Q: The target is the toxin HicA from Actinomycetota: MVKRKALLKEIDEFAKSRGVVAQITEGGSHTKFRVGENTTTVPRHSEIGENLAKAIRKQIGMEKKK

The starting binder is an antibody Fv, numbered sequentially along each chain: VH: QVQLQESGPGLVKPSETLSLTCTVSGGSISSDGYYWGWIRQPPGKGLEWIGSIYHDGSTDYNPSLKSRVTISVDTSKNQFSLKMNSMTAADTAVYYCARRNNQIRIVRGHFVTPPVAYWGQGTLVTVSS VL: QSALTQPPSVSGAPGQRVAISCTGSSANDDDDDDVHWYQQLPRTAPKLLIYGDSLRSSGVPDRFSGSQSGTSASLVITGLQPEDEADYFCQSFDFGLEATVFGTGTKVTVL

Modelled complex:
Amino acid sequence: MVKRKALLKEIDEFAKSRGVVAQITEGGSHTKFRVGENTTTVPRHSEIGENLAKAIRKQIGMEKKK
Amino acid sequence: QVQLQESGPGLVKPSETLSLTCTVSGGSISSDGYYWGWIRQPPGKGLEWIGSIYHDGSTDYNPSLKSRVTISVDTSKNQFSLKMNSMTAADTAVYYCARRNNQIRIVRGHFVTPPVAYWGQGTLVTVSS
Amino acid sequence: QSALTQPPSVSGAPGQRVAISCTGSSANDDDDDDVHWYQQLPRTAPKLLIYGDSLRSSGVPDRFSGSQSGTSASLVITGLQPEDEADYFCQSFDFGLEATVFGTGTKVTVL
Repeated sequence: MVKRKALLKEIDEFAKSRGVVAQITEGGSHTKFRVGENTTTVPRHSEIGENLAKAIRKQIGMEKKK
Repeated sequence: QVQLQESGPGLVKPSETLSLTCTVSGGSISSDGYYWGWIRQPPGKGLEWIGSIYHDGSTDYNPSLKSRVTISVDTSKNQFSLKMNSMTAADTAVYYCARRNNQIRIVRGHFVTPPVAYWGQGTLVTVSS
Repeated sequence: QSALTQPPSVSGAPGQRVAISCTGSSANDDDDDDVHWYQQLPRTAPKLLIYGDSLRSSGVPDRFSGSQSGTSASLVITGLQPEDEADYFCQSFDFGLEATVFGTGTKVTVL
């Protein structure tokens, strides 16, 4: 399990490393992130499953895509 | 300058459906970046969030009320509405319409969620036979 | 009942300090969302006072301050004035209920 707040901070740090400001939209049950051309959605749960966290990191471009 | 005004009946009979409308002035409901919401307050008690709607029609409801609540938007009239089925005496409350923006800000390393910055004046709805 | 817990009332004489706590089941976790505070004067709608735990809304005097520590949030009013007599509500997100929740409310009385 990954803490939601830690994952959000990971995404913010990634955006900074790419020289951009993440656009963060709060819809209520989900939070949407945009970093450049990449987008992902993070659910509003205090903890996120490991597989979902991995998928989120991929979607936002933090991990290698082949 | 954005102003929100609730309108609708002040008296509803038990088991009937409440229908309220919020009229937006000094701004457009079609403007991107805002959620339009309903919040209620039973007399002498605290506040309860009912739900919110985005201008594209997407909704977010309080799970405890979701089965009997519908929120809709009418952009041509600059209005959004609440319908609540199966009213009981426990639903007697002042009903507020409200607006929040949709952006989380980062301030000194902290995520700041958008608060409810704009409130209507409220309308009392009494459920009585 | 999905509410954050607040004391029902606090009181103080003009010029004194009062503090209002806000606690709930979601406030037990360091991953809590931030807390917002609203002032409700008699027979009026709530008004945003503090957001993001500690940021003052436009026009709010600096004698109002907010903080969060561990599982609890606090609103502090220093230099209490007669016009501060009102109800105060905290607001956050409850991850267990997956809903926005408000506090039970605190009536501040100026003696």

Where do they meet?

A: Heavy-chain CDR-H3 pairs with the target's I24–E26 strand and reaches its helix at L8, K9 and D12. Heavy-chain CDR-H1 and CDR-H2 meet the target's G27–G28 loop, while the light chain faces R4, K5 and R44–S46. Every structure and outcome here is computed, not measured.

Q: The first candidate is heavy-chain N102T/I106V/A117E. N102 touches target T25 and bonds backbone to backbone with E26, I106 touches D12 and I24, and A117 has no steady contact. Better, worse or equivalent?

A: Predicted worse. T102 keeps the bond but leaves T25, V106 only grazes its partners, and E117 stays clear. Heavy-chain F111 gains D12, but P114 loses E26. Looser strand packing may be responsible.

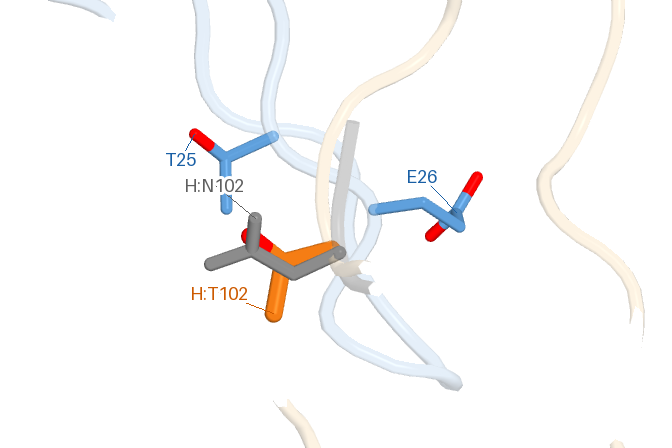
Heavy-chain N102T by target T25 and E26, with the old side chain gray, the new orange and the target blue. The close-ups each come from a single predicted structure, whose polar contacts are dashed; the text counts only contacts that most of the models share.

Q: Does heavy-chain N102T alone, at that T25 and E26 contact, reduce the predicted hold?

A: Yes, the predicted hold is reduced. T102 keeps both contacts, but heavy-chain P114 again loses E26. Threonine's branching may nudge the loop.

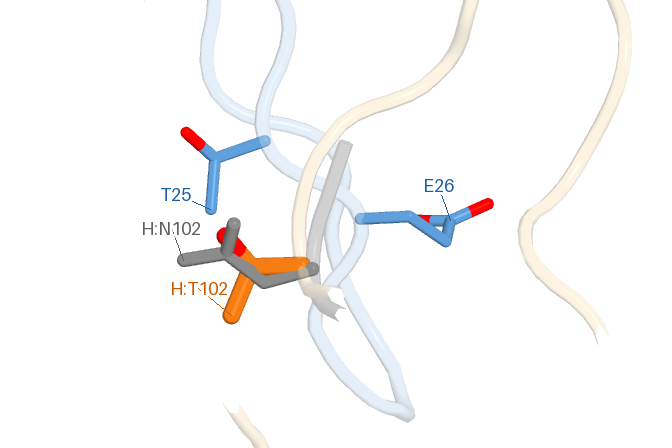
Heavy-chain N102T by target T25 and E26.

Q: Light-chain F95 rests against target R44, H45 and S46. Which is predicted to bind more tightly, F95E or the baseline?

A: The baseline, by a wide predicted margin. E95 hydrogen-bonds to S46 but leaves R44. Light-chain E98 loses its H45 bond, and heavy-chain D60 loses G28. The ring's broad surface seems worth more than new polar bonds.

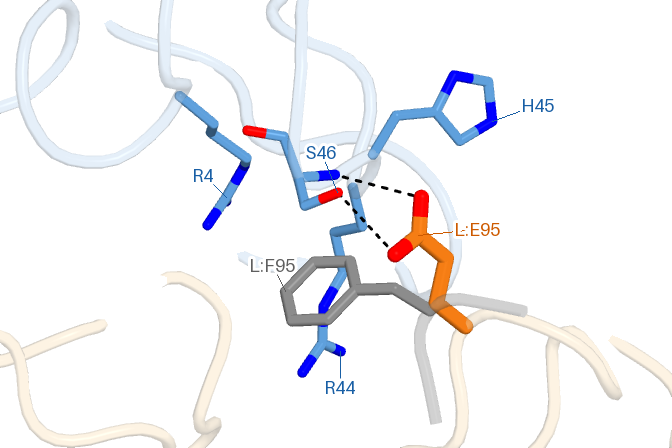
Light-chain F95E by target R44, H45 and S46.

Q: Heavy-chain Y35 touches target G27, R100 bonds to E26's backbone, and F111 covers L8, K9 and I24. Is Y35Q/R100K/F111W expected to be stronger or weaker?

A: Weaker, in the prediction. Q35 hydrogen-bonds to E26 and K100 forms a salt bridge with it, but W111 retains only L8, and bonds to T25 and H45 disappear. Lost packing may outweigh the polar gains.

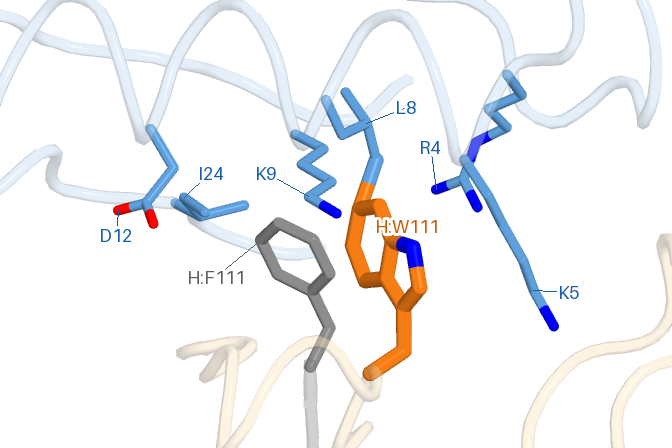
Heavy-chain F111W by target L8, K9 and I24.

Q: Evaluate heavy-chain R100V/I104F. R100 bonds to target E26's backbone; I104 pairs with I24's backbone and touches I24 and E26.

A: Predicted far worse, with no reliable bound structure. Valine cannot make arginine's side-chain bond, and phenylalanine may crowd the strand; either could be responsible.

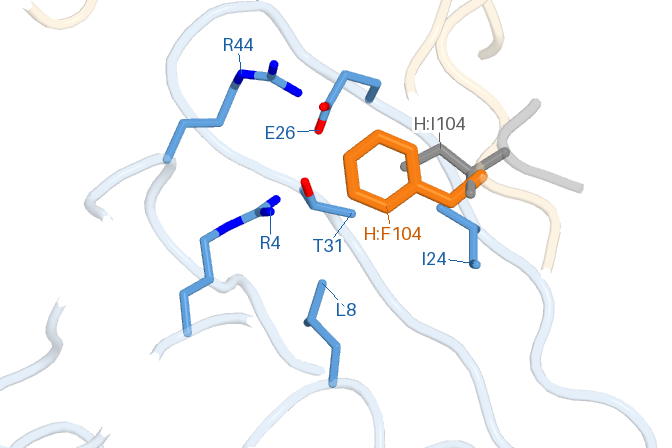
Heavy-chain I104F by target I24 and E26.

Q: Heavy-chain G109 has no steady target contact. Does G109I weaken the modelled hold?

A: Yes, the predicted hold falls sharply, and the binder finds no dependable placement. Contacts don't explain this; CDR-H3 may need a backbone turn that glycine adopts easily.

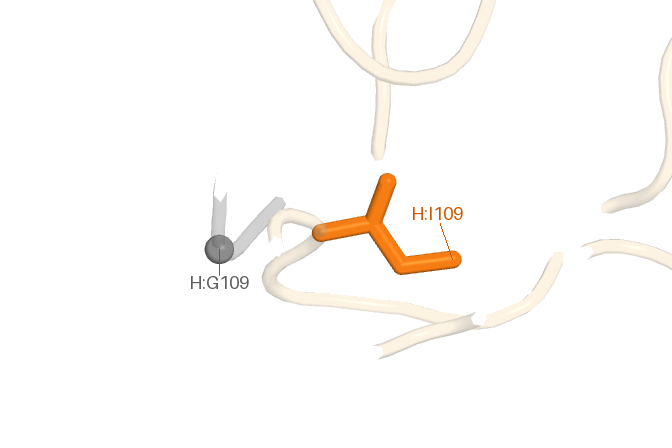
Heavy-chain G109I, with no target residue near enough to draw.

Q: Compare heavy-chain N102F/I104Q/I106Q with the baseline. N102 and I104 pair with the target strand, and I106 touches D12 and I24.

A: The baseline is predicted to bind far more tightly; the candidate's position is unresolved. Replacing both hydrophobic contacts to I24 with polar glutamines plausibly hurts, as might the bulky F102.

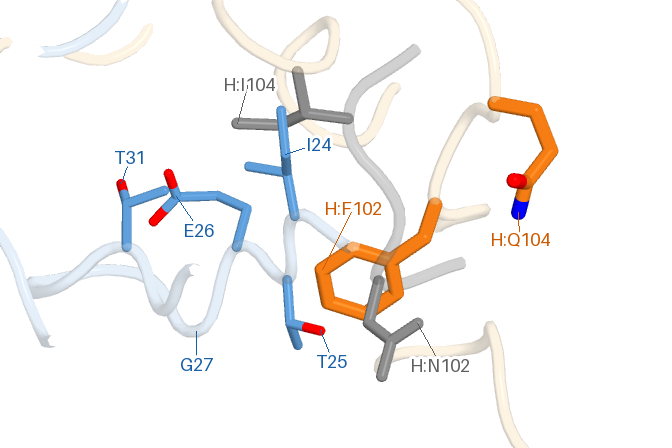
Heavy-chain N102F/I104Q laid onto the baseline pose, by target I24, T25 and E26.

Q: Would heavy-chain N102Q/Q103I with light-chain D33E be predicted stronger or weaker? N102 meets target T25 and E26, Q103 hydrogen-bonds to T25, and D33 forms salt bridges with R4 and R44.

A: Much weaker, as modelled. E33 keeps both bridges and Q102 the backbone bond, but Q102 leaves T25, I103 merely brushes the strand, and heavy-chain P114 loses E26. That points tentatively to the heavy-chain pair.

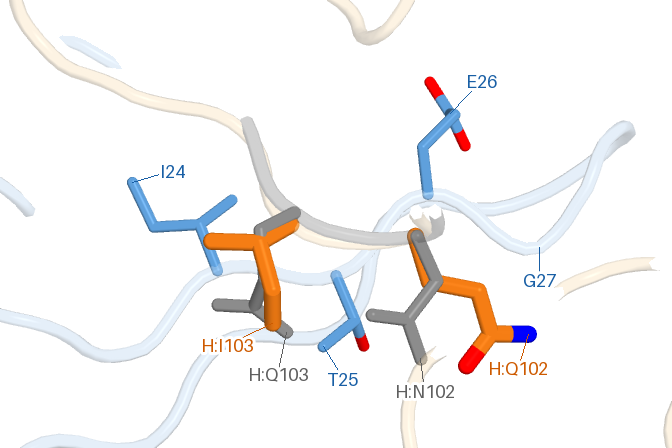
Heavy-chain N102Q/Q103I by target I24, T25 and E26.

Q: Heavy-chain I104 bonds to target I24's backbone and lies against I24 and E26. Is I104V better, worse or equivalent?

A: Predicted better, so it becomes the baseline. V104 keeps those contacts, while heavy-chain Q103 loses its T25 bond and F111 loses K9. Contacts don't explain the gain; the smaller, strand-favoring valine may simply fit more comfortably.

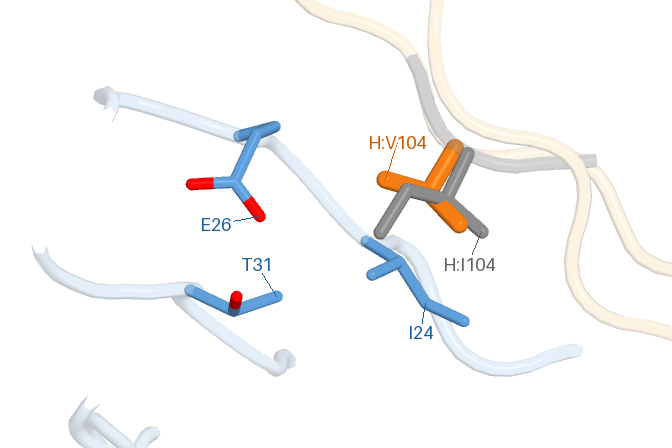
Heavy-chain I104V by target I24, E26 and T31.

Q: Does heavy-chain F111V with light-chain F93L/F95I reduce the computed hold? F111 touches target L8 and I24, F93 touches R44, and F95 touches R44 and H45.

A: Yes, the predicted loss is large, and no trustworthy complex emerges. All three replacements are hydrophobic, suggesting that ring size or flatness matters at one or more positions.

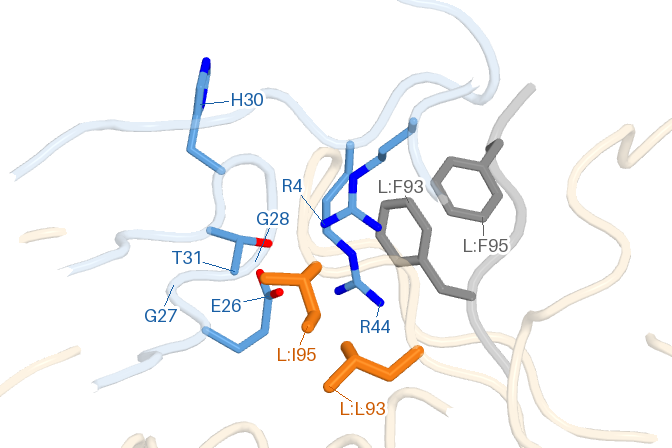
Light-chain F93L/F95I laid onto the baseline pose, by target G28 and R44.

Q: Which is predicted to bind more tightly, the baseline or heavy-chain F111L with light-chain D32E/D33Q? F111 touches target L8 and I24; neither aspartate has a steady contact in this baseline.

A: The prediction strongly favors the baseline. L111 reaches only L8, E32 stays clear, and Q33 hydrogen-bonds to R44. Losing I24 packing, or negative charge near the target's arginines, could explain it.

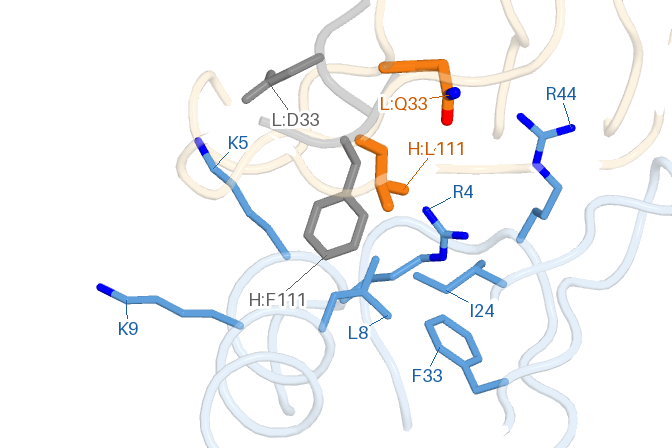
Heavy-chain F111L and light-chain D33Q by target L8, I24, R4 and R44.

Q: Heavy-chain H110 has no steady contact, and light-chain F93 touches target R44. Is heavy-chain H110N with light-chain F93W expected to be stronger or weaker?

A: Stronger, in the prediction, and both mutations join the baseline. W93 spans G28, S29 and R44 and hydrogen-bonds to R44's backbone, while N110 stays clear. Tryptophan's larger ring and NH donor offer a likely reason, though the mutations aren't separated.

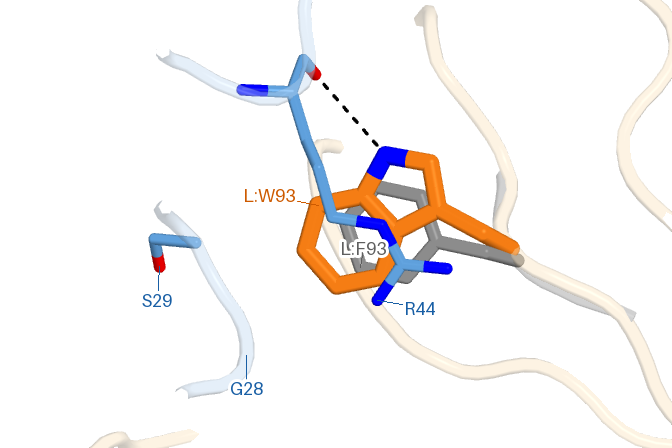
Light-chain F93W by target G28, S29 and R44.

Q: Evaluate heavy-chain N102T with light-chain T100Y. N102 meets target T25 and E26; T100 has no steady contact.

A: Predicted worse. Y100 touches G28 and bonds to R44, but T102 leaves T25, and heavy-chain D60 and P114 lose G28 and E26. N102T also fares worse alone, so tyrosine's own effect is unclear.

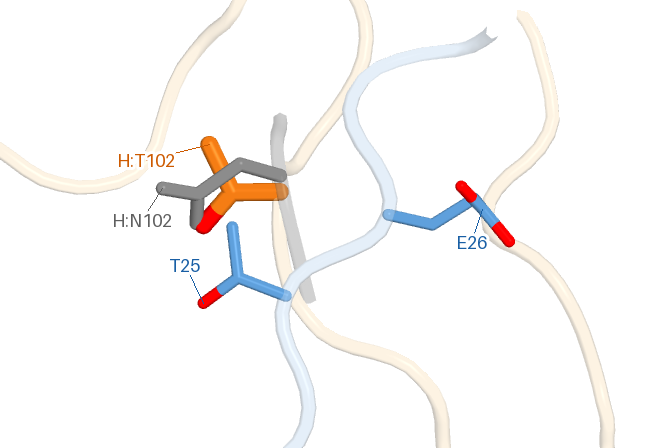
Heavy-chain N102T by target T25 and E26.

Q: Light-chain W93 spans target G28, S29 and R44. Does W93V loosen the modelled hold?

A: Yes, the predicted hold drops greatly, with no convincing bound arrangement. Valine is probably too small to bridge the two target loops, and lacks tryptophan's side-chain hydrogen-bond donor.

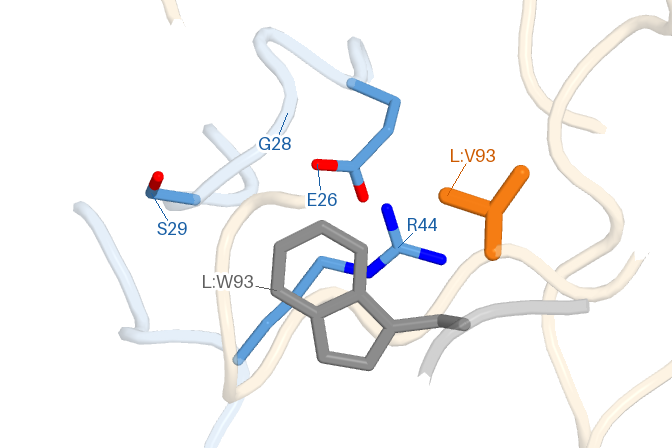
Light-chain W93V laid onto the baseline pose, by target G28, S29 and R44.

Q: Compare heavy-chain Y35D/Y54D/N102T with the baseline. Y35 touches target G27, Y54 has no steady contact, and N102 meets T25 and E26.

A: The baseline is predicted tighter. D35 only skims E26, D54 stays clear, T102 leaves T25, and heavy-chain R100 loses its E26 bond. An acid near E26 may be unwelcome, though N102T could suffice.

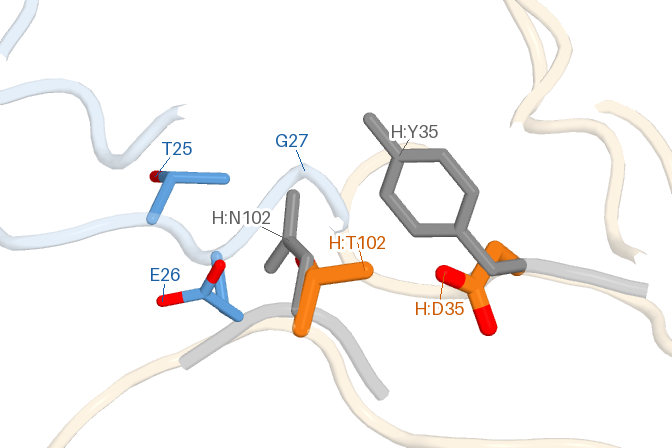
Heavy-chain Y35D/N102T by target T25, E26 and G27.

Q: Is heavy-chain D60E/I106V with light-chain D31S expected to be stronger or weaker? D60 now touches target G28 and hydrogen-bonds to S29, I106 touches D12 and I24, and D31 grazes S46.

A: Predicted stronger, and all three carry forward. E60 keeps the S29 bonds and lies along G27–S29, while V106 and S31 make only glancing contact. Heavy-chain F111 gains K9 and F33. Glutamate's reach and fuller helix packing may help, but no mutation is isolated.

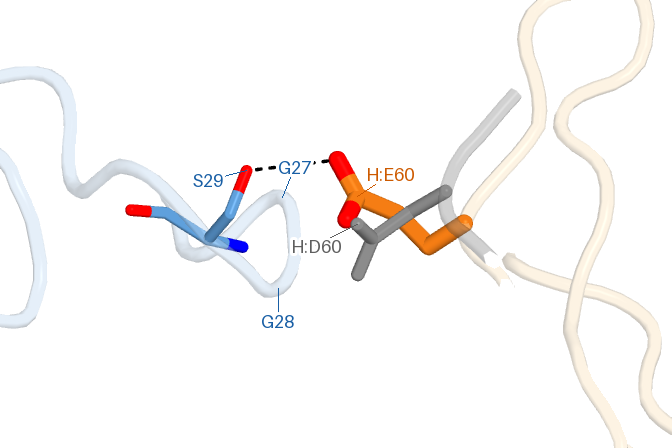
Heavy-chain D60E by target G27, G28 and S29.

Q: Evaluate heavy-chain Y35L/F111Y with light-chain D32E. Y35 touches target G27, F111 covers L8, K9, I24 and F33, and D32 now touches K5.

A: Predicted far worse. L35 hardly reaches the target, and Y111 loses K9 and F33. E32 gains a salt bridge to R4 as light-chain D33 loses its own. Tyrosine's hydroxyl may suit the largely hydrophobic patch poorly, though the other mutations could contribute.

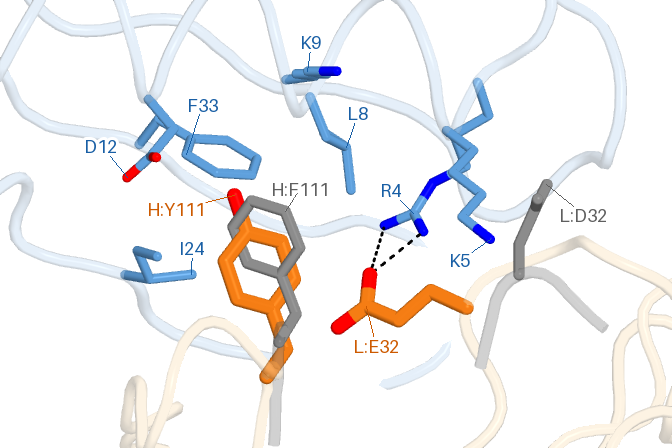
Heavy-chain F111Y and light-chain D32E by target R4, K5, L8, K9, I24 and F33.

Q: Does heavy-chain V104I with light-chain T100W reduce the computed hold? V104 meets target I24 and E26; T100 has no steady contact.

A: Yes, the predicted hold is greatly reduced. I104 keeps valine's contacts, and W100 adds E26, G28 and R44. Contacts don't explain the drop, but the candidate undoes a favorable mutation, and tryptophan may crowd the interface.

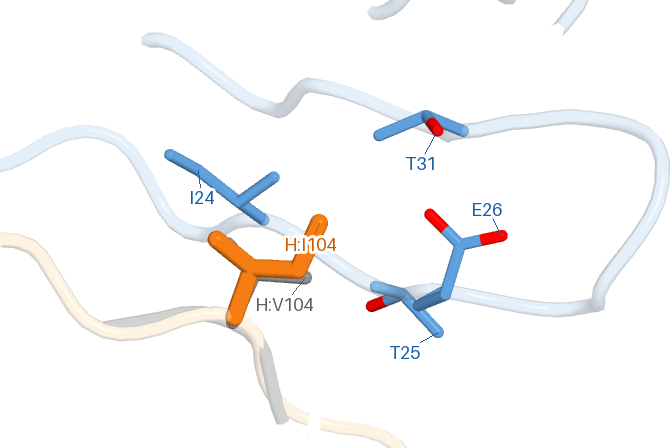
Heavy-chain V104I by target I24, T25, E26 and T31.

Q: Which design is best overall?

A: The one carrying heavy-chain D60E/I104V/I106V/H110N and light-chain D31S/F93W, predicted to bind far better than the start, with a confidently modelled interface: VH: QVQLQESGPGLVKPSETLSLTCTVSGGSISSDGYYWGWIRQPPGKGLEWIGSIYHDGSTEYNPSLKSRVTISVDTSKNQFSLKMNSMTAADTAVYYCARRNNQVRVVRGNFVTPPVAYWGQGTLVTVSS VL: QSALTQPPSVSGAPGQRVAISCTGSSANDDSDDDVHWYQQLPRTAPKLLIYGDSLRSSGVPDRFSGSQSGTSASLVITGLQPEDEADYFCQSWDFGLEATVFGTGTKVTVL

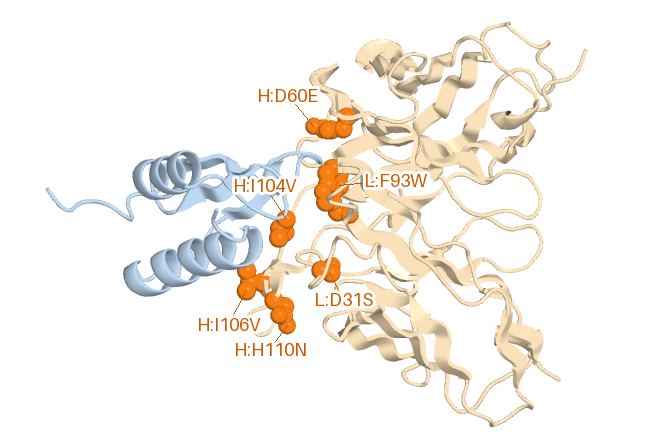
The final complex, with the target pale blue, the binder pale orange and changed side chains as orange spheres.

Q: What does this target want from a binder?

A: The predictions favor backbone pairing with its I24–E26 strand, using heavy-chain N102 and a compact, hydrophobic V104, with R100 bonding to E26's backbone. They favor rings at heavy-chain F111, against target L8, K9, I24 and F33, and at light-chain W93 and F95, around target R44. In the best design, acids serve the polar edges: heavy-chain E60 bonds to target S29, and light-chain D33 bridges R4 and R44.

The clearest things to avoid are heavy-chain N102T and G109I and light-chain F95E and W93V, each predicted to weaken binding alone. Replacing heavy-chain Y35 or F111, or enlarging light-chain T100, also fares poorly, though these appear only in combinations. Above all, the predictions discourage trading aromatic packing for extra polar bonds.